The target was a DUF2190 family protein from Rhizobiaceae.

Target sequence: MIDYGGLLLAPLYDVYGVPAILTLDDIDATTADLTAIDKTAGVAVGDNIAVGTVEPGAVIRLSELIAAGLTRESLDGATITFSGNVWRVASHHPKPVPSGEAAGEIILILELQ

Starting antibody Fv: VH: QVQLQESGPGLVKPSETLSLTCTVSGFSISDYTWHWVRQAPGKGLEWLGVIDGSGETHYNTPFTSRLTISVDTSKNQFSLKLSSVTAADTAVYYCAREEEGEFDHWGQGTLVTVSS VL: EIVLTQSPDFQSVTPKEKVTITCRASQSVRKGLHWYQQKPDQSPKLLIKHASTLVSGIPSRFSGSGSGTDFTLTINSLEAEDAATYYCQQYSVYPFTFGQGTKLEIK

All structures and outcomes below are computed predictions, and no binding was measured.

## Variant 1: H:E56Y

The H:E56Y variant was predicted to bind less strongly than the starting design, which remained the template, meaning the best design so far. (H: and L: mark the heavy and light chains, each numbered sequentially; target residues have no prefix.) In CDR-H2, H:E56 had rested against S63, I66 and A67 on a target helix. The tyrosine variant could not be placed reliably, so crowding by the larger ring was only a possible explanation.

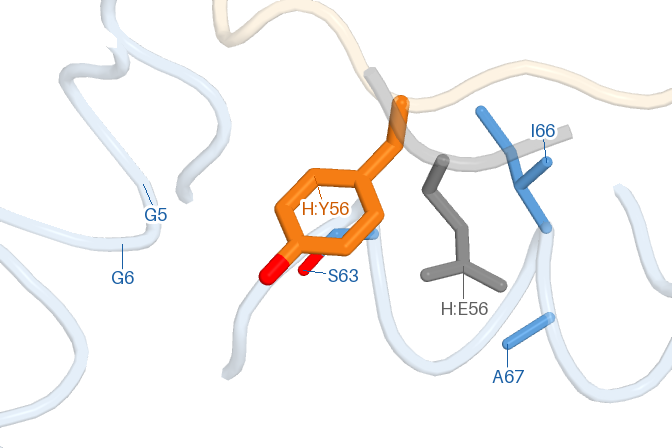
H:E56Y near target S63, I66 and A67, with the old side chain gray, the new one orange and target residues blue. Only one of the repeated predictions is pictured each time, with dashes for its possible hydrogen bonds; only those that persist from model to model count as bonds in the text.

## Variant 2: L:V93L

Against the target, L:V93L performed better than the template in the prediction and was carried forward. This CDR-L3 valine had only grazed G69, L70, T71 and S74. Leucine, longer by one carbon, kept those light contacts and also reached L24, a small difference that did not clearly explain the gain.

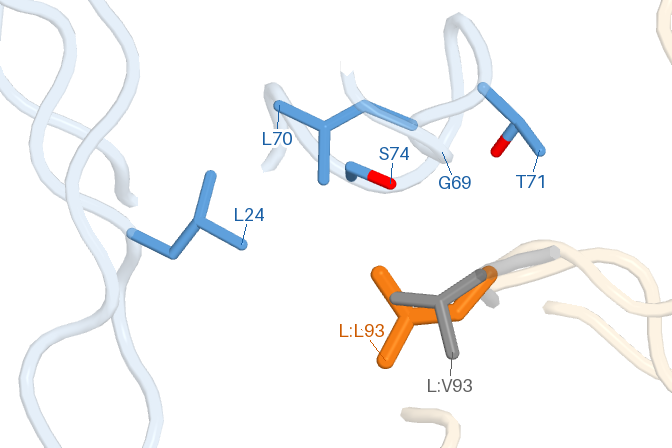
L:V93L with target L24, G69, L70, T71 and S74.

## Variant 3: H:E56A

When H:E56A was introduced, predicted binding improved, and the mutation joined the template. Alanine gave up A67 but still sat against S63 and I66. Elsewhere, H:H58 gained packing against I66, and L:Q27 against I27. Together with the tyrosine result, this suggested that a small side chain let CDR-H2 settle more comfortably against the helix.

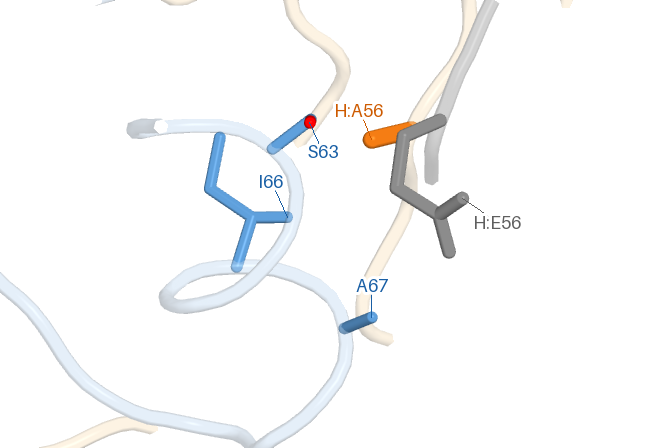
H:E56A beside target S63, I66 and A67.

## Variant 4: H:D52H

After H:D52H, the binder showed about the same computed affinity as the template, which was retained. The CDR-H2 aspartate had leaned on I66, while histidine touched both I66 and L62. H:E100 also gained a salt bridge to R72, yet these additions brought no clear benefit.

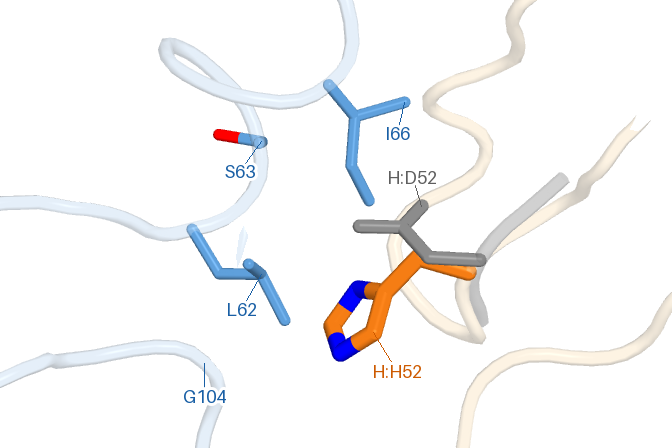
H:D52H with target L62, S63, I66 and G104.

## Variant 5: H:H58L and L:F96H

With H:H58L and L:F96H installed, the design was predicted to be a far inferior binder, and neither was kept. In CDR-H2, H:H58 had packed against I66 and G69 and hydrogen-bonded to their backbones. Leucine, whose side chain cannot form such bonds, merely brushed them. In CDR-L3, the packing of L:F96 against T71 dwindled to a slight touch with histidine.

The H:A56 contact with I66 and the L:Q27 contact with I27 also disappeared, although H:G101 gained a backbone hydrogen bond to E73. Neither mutation was tested alone, so the loss could not be divided between them.

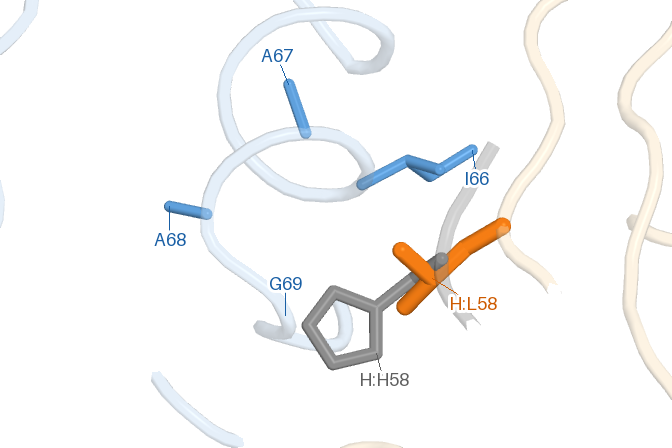
H:H58L beside target I66, A67, A68 and G69.

## Variant 6: L:L93S

In the model, the L:L93S variant seemed to bind about as strongly as the template, so leucine stayed. Leucine had skimmed L24, D26, G69, L70, T71 and S74, whereas serine grazed only T71. H:H58 lost its hold on I66 and L:Q27 left I27, while H:D52 picked up S63 and H:E100 picked up P94. The tie argued against a need for hydrophobic bulk at L:93.

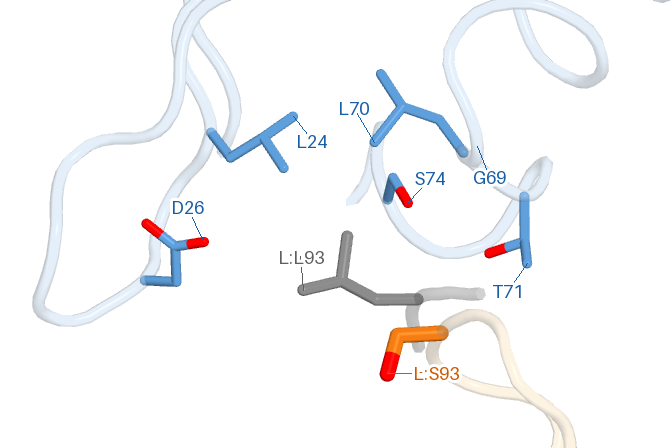
L:L93S with target L24, D26, G69, L70, T71 and S74.

## Variant 7: L:Q27K

L:Q27K performed on par with the template in predicted binding and was not adopted. The CDR-L1 glutamine had lain against I27, and lysine instead formed a salt bridge with D28. Charged groups must shed water to pair, which may explain why the exchange brought no net gain.

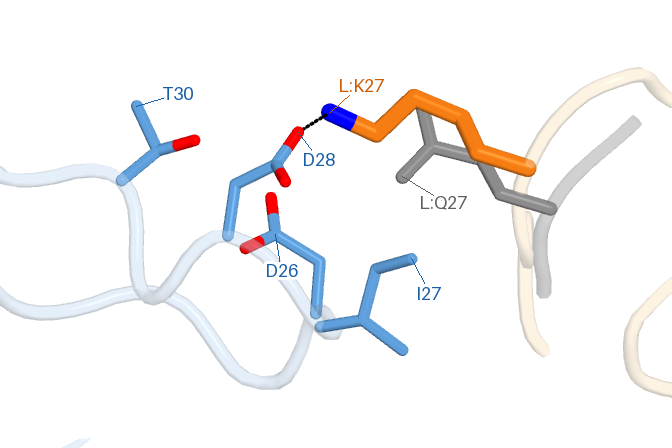
L:Q27K near target D26, I27, D28 and T30.

## Variant 8: L:Y94N

When L:Y94N was introduced, modelled binding weakened, and the template kept its tyrosine. This CDR-L3 residue had spread across I66, G69, L70 and T71. Asparagine preserved the backbone-to-backbone hydrogen bond with G69 and added a bond to the L70 backbone, but packed only against G69. H:H58 lost its bond to I66, while H:E100 gained a salt bridge to R72. The new polar contacts apparently could not replace the broad aromatic surface.

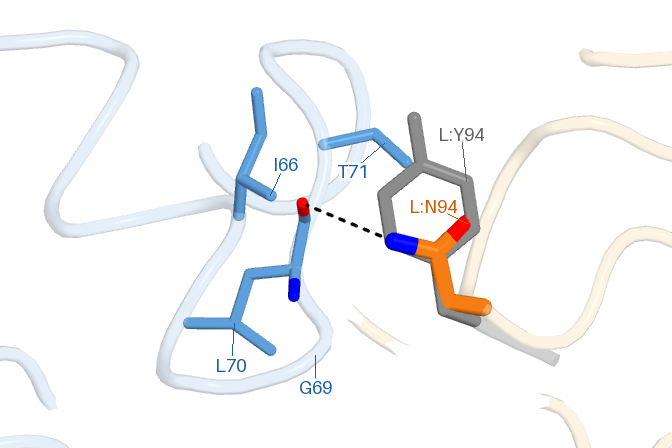
L:Y94N with target I66, G69, L70 and T71.

## Variant 9: H:H58M

After H:H58M, the binder showed a loss in predicted affinity, leaving the template unchanged. Methionine still lay against G69, but lacked histidine's packing against I66 and its hydrogen bonds to the target backbone. L:Q27 also lost its packing with I27, and L:R30 with D76. A flexible, nonpolar side chain seemed a poor substitute for a polar ring here.

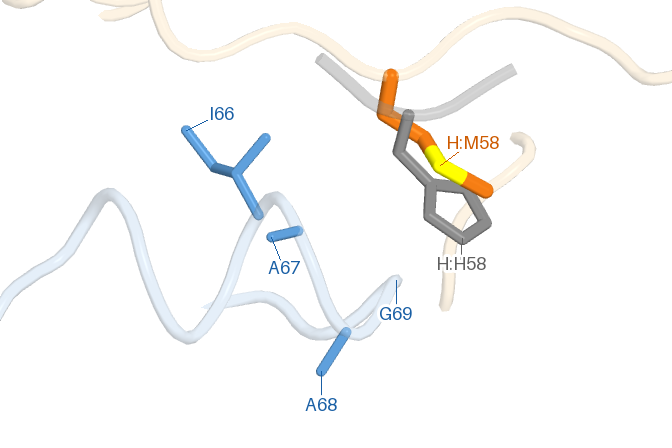
H:H58M beside target I66, A67, A68 and G69.

## Variant 10: H:H58E

With H:H58E installed, the design was computed to be a much poorer binder and was set aside. No dependable binding arrangement emerged, so its contacts could not be read. Unlike histidine, a charged glutamate cannot donate hydrogen bonds, and it would plausibly be repelled by the backbone carbonyls of I66 and G69.

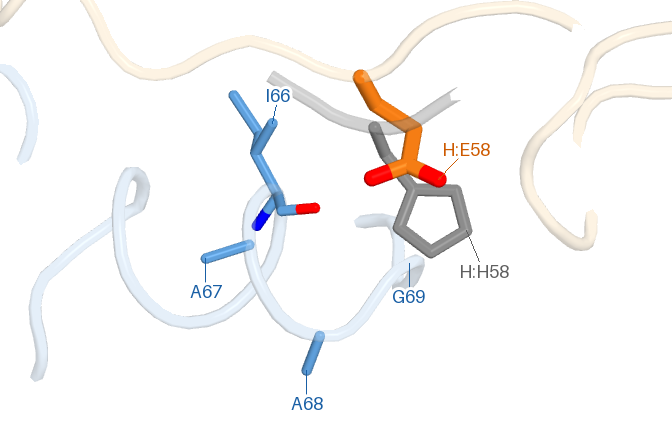
H:H58E near target I66, A67, A68 and G69.

## Variant 11: H:H58G

The H:H58G variant was predicted to bind far less strongly than the template and was also dropped. Its position on the target was uncertain. Glycine removed the side chain that had engaged I66 and G69 without adding bulk or charge, suggesting that losing histidine was costly in itself, although extra backbone flexibility may have contributed.

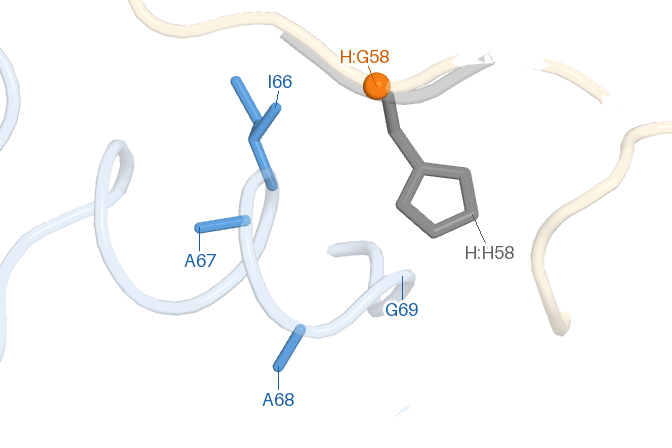
H:H58G laid onto the earlier design's pose, with target I66, A67, A68 and G69.

## Variant 12: L:L93Q

Against the target, L:L93Q was modelled as performing on par with the template, which stayed in place. Of leucine's scattered light contacts, glutamine kept only T71. The hydrogen bonds from H:H58 to I66 and L:Y91 to T71 were lost, as was L:Q27 packing with I27, while H:D52 gained S63. The contacts did not explain the tie, but L:93 again tolerated a polar residue.

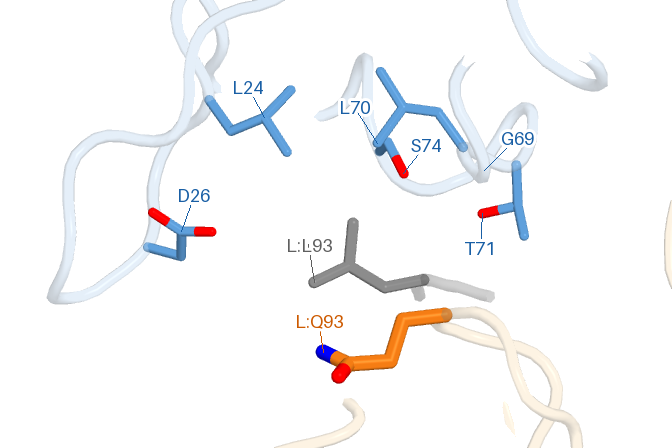
L:L93Q with target L24, D26, G69, L70, T71 and S74.

## Variant 13: H:H58E and L:R30L

When H:H58E and L:R30L were introduced together, predicted binding was greatly weakened, and the pair was discarded. In CDR-L1, L:R30 had formed a salt bridge with D25 and rested against D76. The antibody now adopted a different pose, with L:L30 faintly touching R72, H92, H93 and P94, and H:E58 grazing P98 instead of holding I66 and G69. Since H:H58E alone had caused a large drop, the cost of losing the arginine remained unknown.

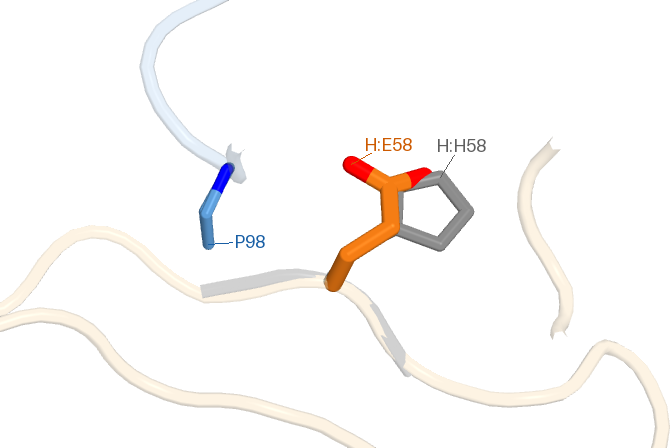
H:H58E near target P98, with the old binder laid onto the new pose.

## Variant 14: H:T33V and L:Y91G

After H:T33V and L:Y91G, the binder showed a gain in computed affinity, and both entered the template. In CDR-H1, valine brushed L62 and I66 just as threonine had, though its nonpolar surface may have suited them better. In CDR-L3, glycine gave up tyrosine's packing against E73 and the backbone hydrogen bond to T71, which it now only grazed.

Meanwhile, H:E100 gained a salt bridge to R72, L:S92 traded its backbone hydrogen bond to S74 for a bond to E73, and L:Q27 left I27. Removing the ring may have let neighbouring residues adjust, but neither mutation could be credited alone.

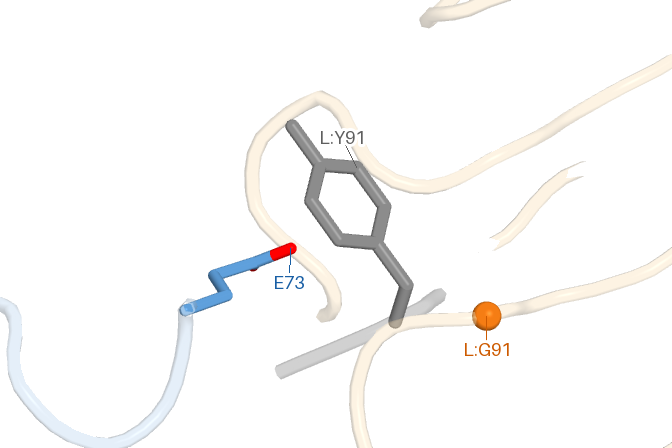
L:Y91G beside target E73.

## Variant 15: H:H58E

With H:H58E installed in the updated template, the design was again predicted to be a far inferior binder and was not kept. Histidine had bonded to the I66 backbone and lain against G69, whereas the glutamate variant yielded no trustworthy placement. The preference for histidine appeared to have survived the changes elsewhere.

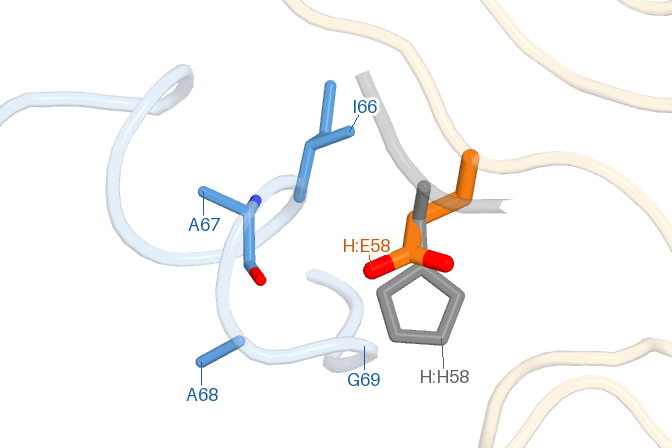
H:H58E with target I66, A67, A68 and G69.

## Variant 16: L:S92L

In the model, the L:S92L variant seemed to bind more strongly than the template and replaced it. This CDR-L3 position kept its backbone hydrogen bond to T71, while serine's bond to E73 gave way to leucine packing against E73 and S74. L:R30 gained a hydrogen bond to the E73 backbone. H:E100 also came to rest against E73, bringing like charges close. The added packing and bonding plausibly outweighed that repulsion.

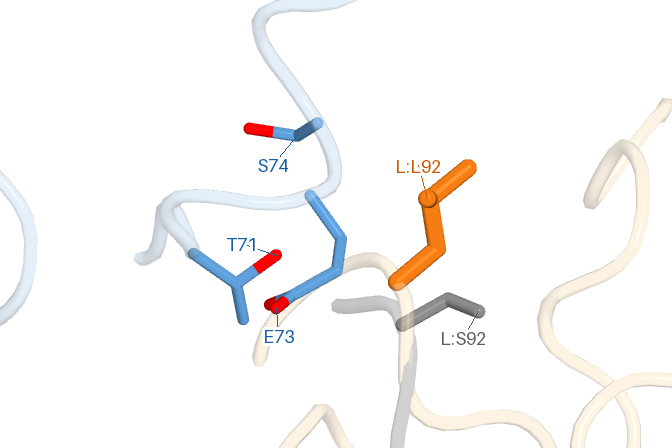
L:S92L with target T71, E73 and S74.

## Variant 17: L:L93F

L:L93F performed about as well as the template in the prediction, so leucine was retained. Phenylalanine replaced glancing contacts with firmer packing against L24, L70 and S74. As with serine and glutamine, the extent of contact at this position said little about the outcome.

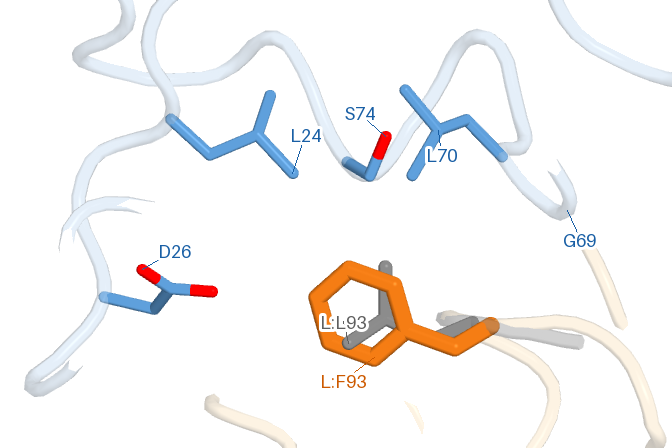
L:L93F near target L24, D26, G69, L70 and S74.

## The resulting design

The best design overall was variant 16, which carried H:T33V, H:E56A, L:Y91G, L:S92L and L:V93L. Its predicted binding was far better than that of the start, and its interface was modelled with confidence.

Final sequence: VH: QVQLQESGPGLVKPSETLSLTCTVSGFSISDYVWHWVRQAPGKGLEWLGVIDGSGATHYNTPFTSRLTISVDTSKNQFSLKLSSVTAADTAVYYCAREEEGEFDHWGQGTLVTVSS VL: EIVLTQSPDFQSVTPKEKVTITCRASQSVRKGLHWYQQKPDQSPKLLIKHASTLVSGIPSRFSGSGSGTDFTLTINSLEAEDAATYYCQQGLLYPFTFGQGTKLEIK

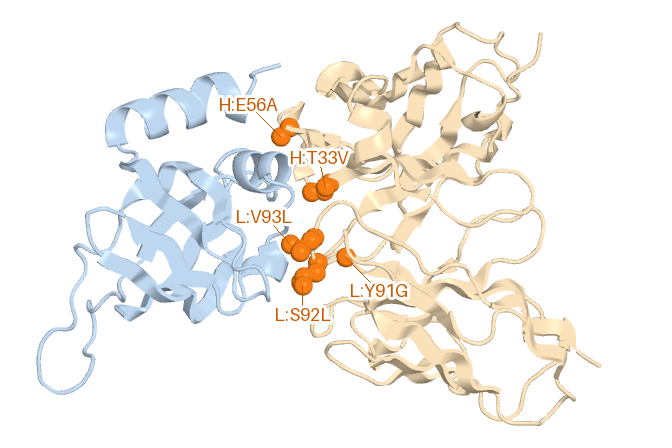
The whole final complex, with the target pale blue, the binder pale orange and side chains that differ from the start as orange spheres.

The predictions favored a binder that gripped the target from S63 to S74 with CDR-H2 and CDR-L3. The clearest preference was histidine at H:58, which combined packing with hydrogen bonds to the backbone of I66, A67 and G69 in the final complex. Also favored were a broad aromatic side chain at L:94, a small one at H:56, and leucine at L:92 against E73 and S74. Valine at H:33 and glycine at L:91 were supported only as a pair.

At L:93, leucine outranked valine, but serine, glutamine and phenylalanine each matched leucine. H:52 and L:27 also tolerated the mutations tried. Further contacts came from H:E100 pairing with R72, L:F96 resting on T71 and L:R30 bonding to the target backbone, though their individual contributions were never isolated.

The predictions argued against replacing H:H58, putting a bulky ring at H:56, or shrinking L:Y94 to a small polar residue. They favored preserving that close fit around I66 and G69 over simply adding salt bridges or contacts elsewhere.